The target was ribosome-binding factor A from sulfur-oxidizing symbionts.

Target sequence: MSDFKRSDRIGPAIQRLLSEFLPRLKMPPPGLVTFQEVRVASDLSHAKVYYTVLGAEVEDAQENLKHNAGSLRHMLSKEMKLRTVPELHFVHDATLEEGNRLQGLIEKAVESDRHADEQSPEETEDR

Starting binder sequence: QFYFFYFGNLSDRNFRRAARTLRRNGFSPRAIRVIRHLAREYRGETVSARRLWELIREYLRSQ

A model of the two together, with the target as the first chain:
Amino acid sequence: MSDFKRSDRIGPAIQRLLSEFLPRLKMPPPGLVTFQEVRVASDLSHAKVYYTVLGAEVEDAQENLKHNAGSLRHMLSKEMKLRTVPELHFVHDATLEEGNRLQGLIEKAVESDRHADEQSPEETEDR
Amino acid sequence: QFYFFYFGNLSDRNFRRAARTLRRNGFSPRAIRVIRHLAREYRGETVSARRLWELIREYLRSQ
Repeated sequence: MSDFKRSDRIGPAIQRLLSEFLPRLKMPPPGLVTFQEVRVASDLSHAKVYYTVLGAEVEDAQENLKHNAGSLRHMLSKEMKLRTVPELHFVHDATLEEGNRLQGLIEKAVESDRHADEQSPEETEDR
Repeated sequence: QFYFFYFGNLSDRNFRRAARTLRRNGFSPRAIRVIRHLAREYRGETVSARRLWELIREYLRSQ
């Protein structure tokens, strides 16, 4: 019971830390990368790190992340002070949830600027 | 929930390839221009969703 609750808390922490570690890699991944979810085994032996990539090929991002897995694990061990640091297994998330989220942010910003543009001298057409 | 975006080399060597991928994912030409700008200015950085929204707004106002 308590171990289950602890592993639920560890996943989000790993997700945030891995996101912050990416810029520090000697050869960071290509594209726009976002870690969606981290699922940690109850015995902390391994973690599945679900990610998305836009603007680059999934194969290239996957190979890069596999190459960097040891370095990322080492950085986790220094930050988390865990007795057992899970092995990292990167899994591409085939869904487009992150793309939809990014597009939503862009659309919100566009709508804000469109409201300001209502003071344009252009004619208003009623329909 | 915390969402972070790492800006890798979107425009490195092959911007047309990056743009094609973004269009396949439903991004408009305007959205792709925004992403290109951010990828150039914040290359190698991780940005939170909240900060990203602010950066998008700042860019659009400057256009």

All structures and effects on binding described here were a prediction model's estimates, presumably reasonable but never measured.

The first candidate carried the binder mutations Phe4→Leu and Tyr6→Arg, and it ranked far lower than the starting design. In the binder's first strand, Phe4 had rested against target Arg16 and Ser19, while Tyr6 had nestled among target Leu22, Pro23, Pro28, Pro29 and Val33, pairing its backbone with that of Val33. The model could not place the mutant reliably. A charged arginine probably suited this nonpolar patch poorly, although the two mutations were not separated. The starting sequence remained the working design.

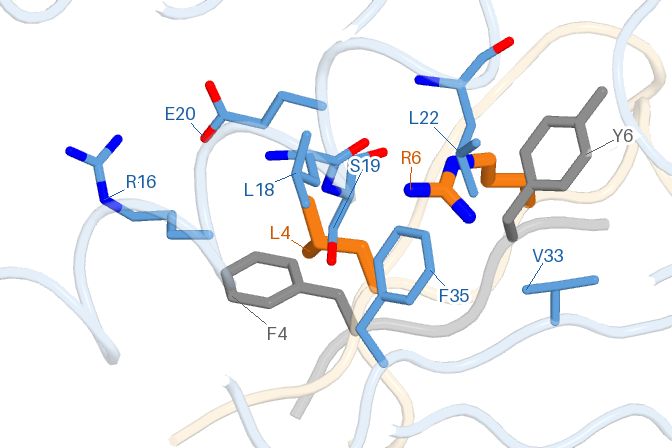
Tyr6→Arg and Phe4→Leu laid onto the earlier pose, with old side chains in gray, new ones in orange and target residues, including Arg16, Ser19, Leu22 and Val33, in blue. Dashes in these pictures mark polar contacts in a single prediction; the text goes by what most predictions agree on, which may be fewer bonds.

Asn9→Gly, in the loop after the first strand, had a positive predicted effect. The asparagine had only grazed target Pro29, Pro30 and Gly31, and the glycine kept just a faint contact with Gly31. No new interaction accounted for the gain, though glycine's backbone freedom may have eased the turn beside the target loop. This candidate became the working design.

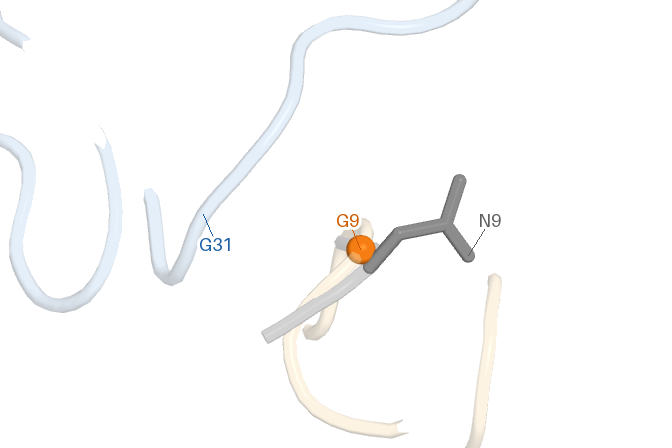
Asn9→Gly beside target Gly31.

With Ala31→Trp in the second helix, the binder was far less likely to bind, by the model. The alanine had sat against target Ile106, and the mutant had no dependable placement. The likely explanation was that a close approach between helices left room for a methyl group but not for an indole ring. Ala31 was kept.

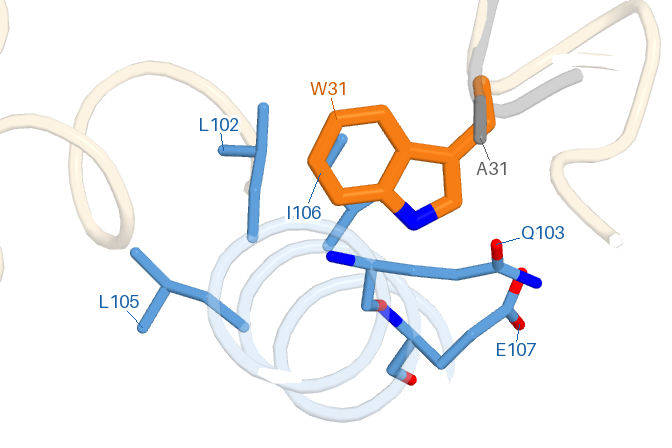
Ala31→Trp laid onto the earlier pose, with target Leu102, Gln103, Leu105, Ile106 and Glu107.

Thr46→Ser, in the second strand, ranked lower than the working design. Both side chains hydrogen-bonded to the backbone of target Ser19 and touched target Pro23, but serine lost the close packing against Ser19. Threonine's extra methyl group thus appeared to contribute something that the hydroxyl alone could not, and the mutation was dropped.

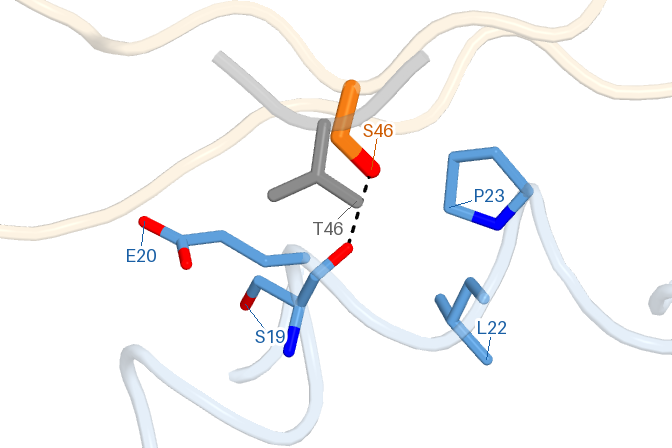
Thr46→Ser with target Ser19, Glu20, Leu22 and Pro23.

The next candidate combined Phe4→Tyr with Ala49→Glu and ranked higher. In the first strand, tyrosine preserved the ring's contacts with target Arg16 and Ser19. In the third helix, where alanine had scarcely reached target Leu105, glutamate lay against both Leu105 and Arg101 and formed a salt bridge with the arginine. Binder Tyr3 meanwhile lost its hydrogen bond to that same arginine. The new charge pair was a plausible source of the gain, but neither mutation was tested alone. Both entered the working design.

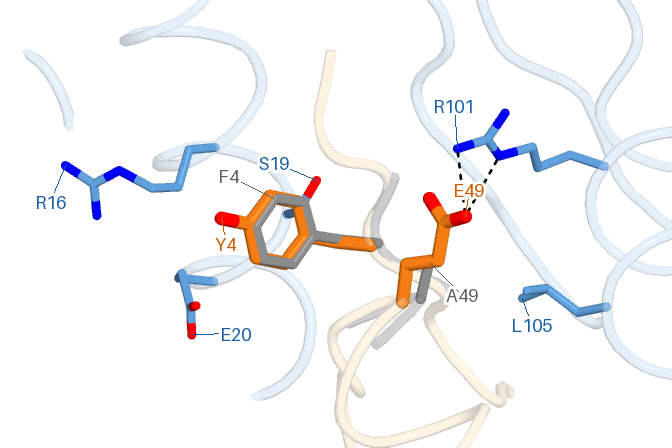
Phe4→Tyr and Ala49→Glu with target Arg16, Ser19, Glu20, Arg101 and Leu105.

Gln1→Met together with Leu22→Val left the ranking essentially unchanged. At the binder's N-terminus, a hydrogen bond to target Gln15 gave way to simple packing. In the first helix, the shorter valine lost leucine's contact with target Leu54. Gains elsewhere, including hydrogen bonds from the binder's Gly26 backbone and Ser28 to target Gln103 and Glu107 respectively, may have offset these losses. Neither mutation was retained.

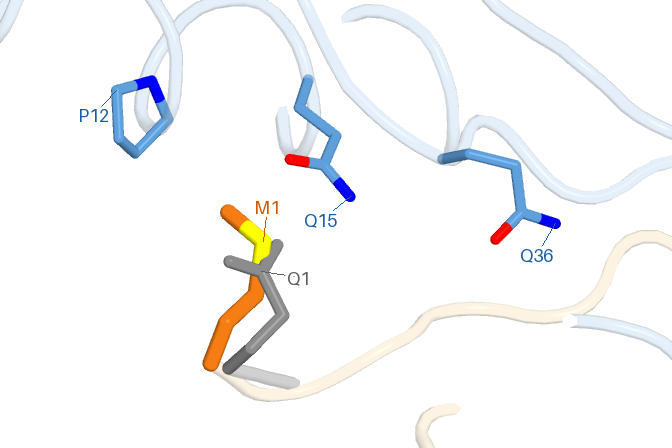
Gln1→Met with target Pro12, Gln15 and Gln36.

For Arg30→Glu in the second helix plus Leu52→Phe in the third, the predicted effect was negative. The arginine had formed a salt bridge with target Asp113, whereas glutamate merely leaned on target Val110. Phenylalanine made fuller contact with target Leu102 and Leu105 than leucine had. Reversing the charge near an aspartate may have outweighed that added packing, or the larger ring may itself have fitted poorly. The pair was discarded.

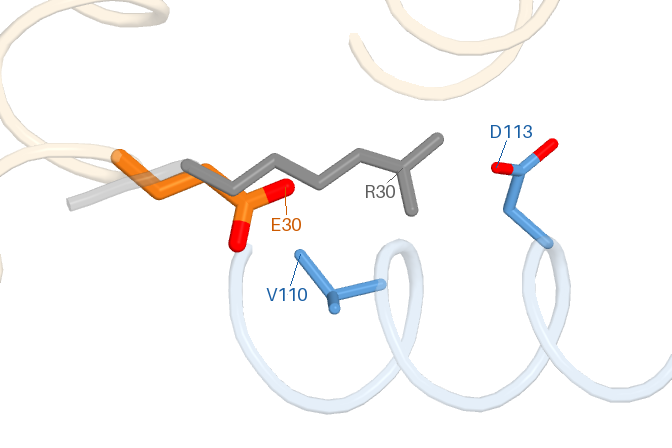
Arg30→Glu with target Val110 and Asp113.

A candidate bearing Ala18→Gly and Glu49→Asp ranked far lower. The binder adopted a different pose, in which position 18 of the first helix had left target Leu54 and only brushed target Thr95. Aspartate found no stable partner, forfeiting glutamate's salt bridge to target Arg101 and its contact with Leu105. The shorter acid may have lacked the reach, and both new residues generally favor helices less than those they replaced. The working design stayed as it was.

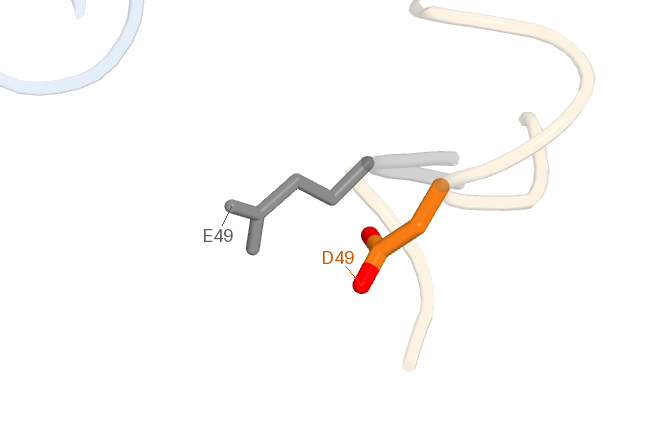
Glu49→Asp with the old binder laid onto the new pose and no target residue near enough to be drawn.

Asn14→Asp was about neutral in the prediction. This binder loop residue had lain against target Gly55, and the aspartate touched it only lightly. Neither the looser contact nor the added charge seemed to matter much, and Asn14 was kept.

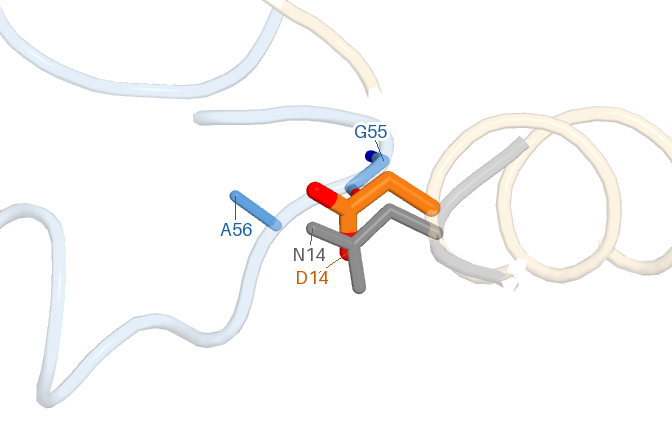
Asn14→Asp near target Gly55 and Ala56.

Pairing Gln1→Thr with Phe7→Ser made binding much less likely, by the model. The terminal glutamine had hydrogen-bonded to target Gln15, and the first-strand phenylalanine had covered target Leu32. No trustworthy arrangement emerged for the mutant complex. Because position 1 had already accepted methionine in another pair, replacing a hydrophobic ring with a small polar group was the more probable cause, though it was not isolated. Both mutations were set aside.

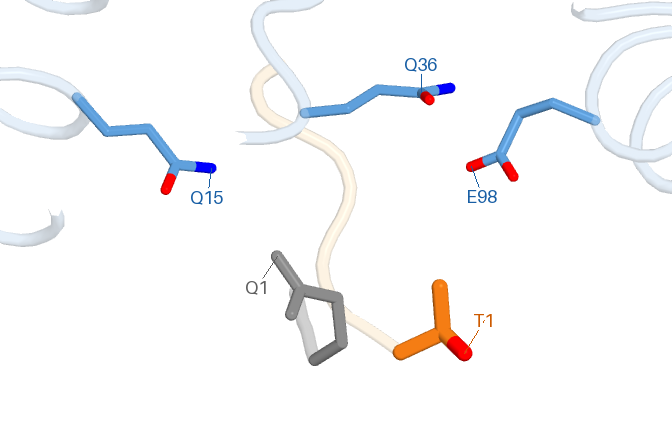
Gln1→Thr with target Gln15, Gln36 and Glu98.

Gly44→Leu with Leu60→Tyr had a strongly negative predicted effect. The second-strand glycine had skimmed target Pro23, while the third-helix leucine had fitted against target Ala109, Val110 and Asp113. The mutant's position was too uncertain for its contacts to be read. Added bulk at either site, or the loss of a backbone shape accessible to glycine, could have been responsible. Neither change was carried forward.

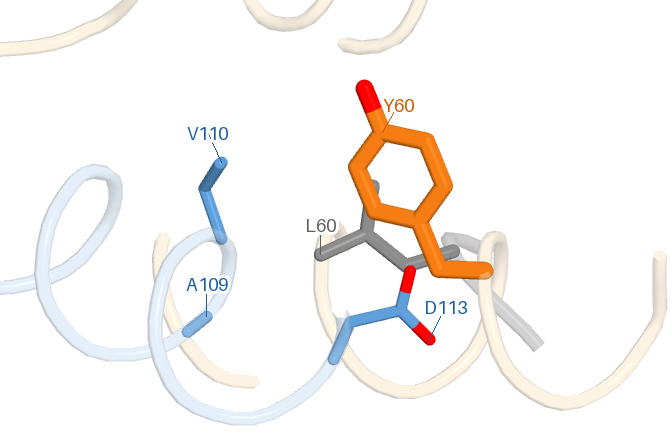
Leu60→Tyr laid onto the earlier pose, with target Ala109, Val110 and Asp113.

The single mutation Tyr6→Phe ranked far lower than the working design. Tyrosine had occupied the patch formed by target Leu22, Pro23, Pro28, Pro29 and Val33, but phenylalanine made only a glancing contact with target Glu98. The backbone hydrogen bonds to target Val33 and Gly31 disappeared, and new contacts from binder Asn25 and Phe27 did not compensate. The hydroxyl therefore seemed important for seating the first strand, although the contacts showed no partner for it that would explain why. Tyr6 stayed.

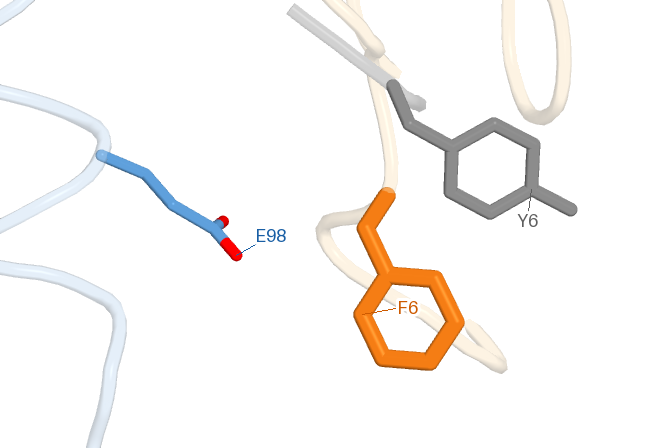
Tyr6→Phe and target Glu98, with the old binder laid onto the new pose.

Phe5→Met and Asn14→Tyr together were less likely to bind, according to the model. From the first strand, phenylalanine had spanned target Leu32, Thr34, Arg101, Leu102 and Leu105, of which methionine reached only Leu32 and Leu102. The loop tyrosine lost asparagine's contact with target Gly55, and binder Glu49 no longer packed against target Arg101. A flexible chain probably filled the space between the target's strand and helix less well than a ring, though the tyrosine may have shared the blame. The candidate was not adopted.

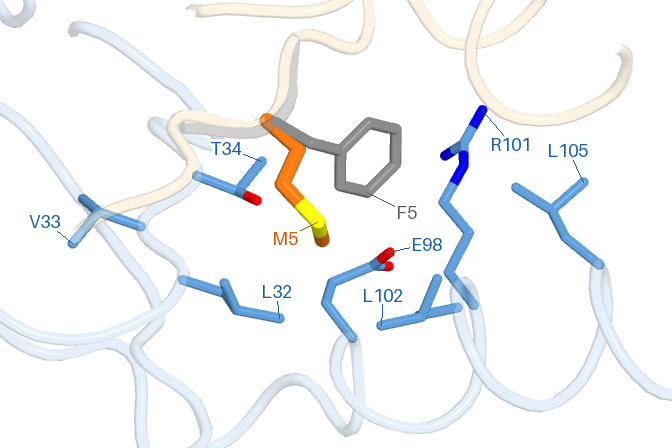
Phe5→Met among target residues including Leu32, Thr34, Arg101, Leu102 and Leu105.

Thr21→Asn, in the first helix, ranked higher. Threonine had made marginal contact with target Leu54, whereas asparagine settled against target Gly55 and hydrogen-bonded to the backbone of Gly55 and Ala56. Its longer amide side chain apparently suited a loop whose small residues left the main chain accessible. Elsewhere, binder Tyr3 gained packing and a hydrogen bond with target Glu98, binder Phe27 met target Leu102, and binder Phe5 lost touch with target Leu105. The mutation joined the working design.

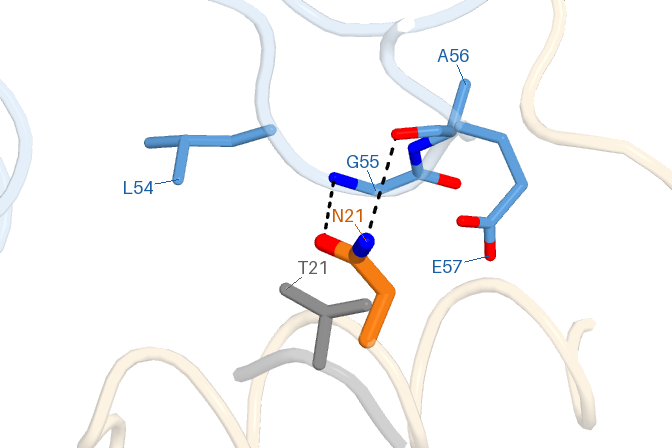
Thr21→Asn with target Leu54, Gly55, Ala56 and Glu57, the old binder laid onto the new pose.

Leu10→Phe made no appreciable difference to the ranking. Either side chain in this binder loop lay against target Gly31 and Gly55, so the ring found no new partner. Binder Tyr3 lost its hydrogen bond to target Glu98, and binder Trp53 its contact with target Leu105, without evident cost. Leu10 was retained.

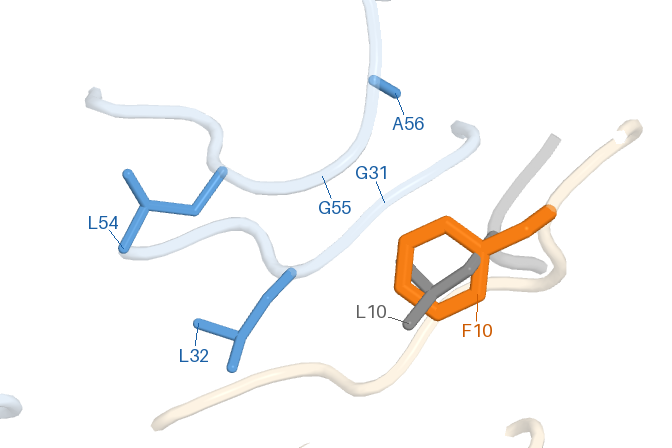
Leu10→Phe with target Gly31, Leu32, Leu54, Gly55 and Ala56.

After Glu45→Arg in the second strand, the binder was about as likely to bind as before, by the model. Both residues only brushed target Pro23, which suggested that this position was too peripheral for its charge to matter. The hydrogen bond between binder Tyr3 and target Glu98 was again lost. The mutation was not kept.

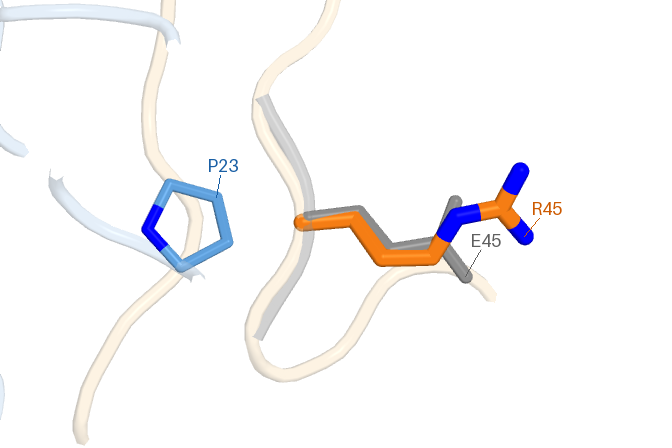
Glu45→Arg near target Pro23.

Gln1→Met combined with Ala31→Ser ranked roughly level with the working design. The terminal residue exchanged a slight contact with target Pro12 for an equally slight one with target Arg101. Serine, like alanine, sat against target Ile106, consistent with a need for small size at the site where tryptophan had fared badly. Binder Tyr3 let go of target Glu98, while binder Phe5 and Arg57 gained contacts with target Leu105 and Ala109 respectively. Neither mutation was taken up.

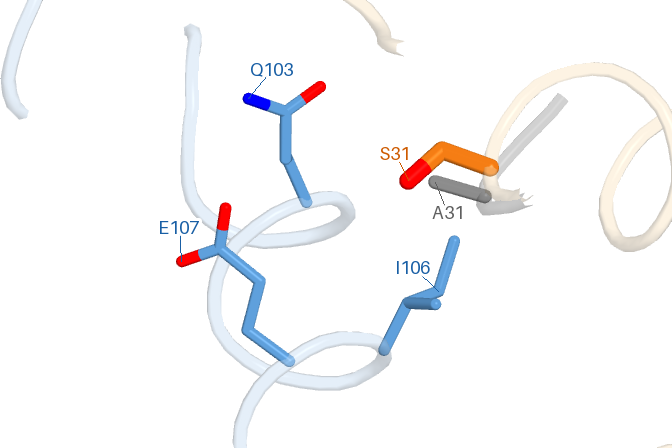
Ala31→Ser with target Gln103, Ile106 and Glu107.

The best design overall carried Phe4→Tyr, Asn9→Gly, Thr21→Asn and Ala49→Glu. It ranked far higher than the starting design, and its interface was predicted with confidence.

Final binder sequence: QFYYFYFGGLSDRNFRRAARNLRRNGFSPRAIRVIRHLAREYRGETVSERRLWELIREYLRSQ

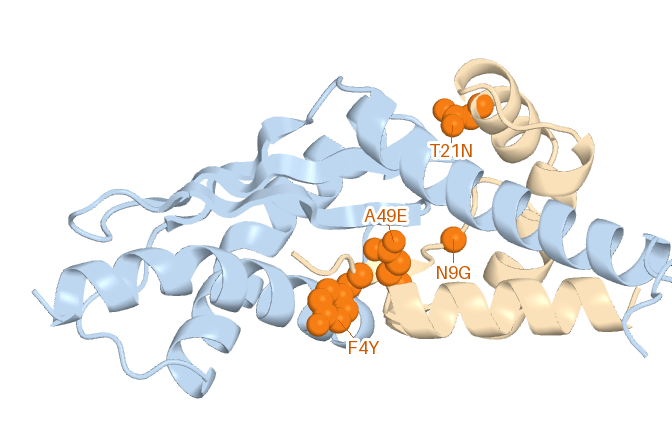
The whole final complex, with the target in pale blue, the binder in pale orange and the side chains that differ from the start as orange spheres.

Against this target, the predictions favored an aromatic first strand, secured by backbone hydrogen bonds to target Val33 and Gly31. Binder Tyr6, in the proline-rich patch, was the clearest requirement, since even phenylalanine could not replace it. Paired mutations also pointed to keeping binder Phe5 and Phe7 over target Leu32. Nearby, the model preferred glycine at binder position 9, threonine at 46 against target Ser19 and Pro23, and asparagine at 21 to reach the backbone of target Gly55 and Ala56.

Along the target helix from Leu102 to Val110, the favored binder presented a hydrophobic face built from Phe27, Val34, Ile35, Trp53, Ile56 and Leu60, with a small residue at position 31 opposite target Ile106. Glutamate at binder position 49, beside target Arg101 and Leu105, also appeared useful, although it was only tested in pairs and its salt bridge was absent from the final model. Binder positions 1, 10 and 45 tolerated some change without gain. The predictions argued against bulk at position 31, trimming Thr46 and replacing Tyr6. Less certainly, because these changes came in pairs, they also disfavored removing the other first-strand rings, shortening Ala18 or Glu49, reversing the charge of Arg30, and enlarging Gly44, Leu52 or Leu60.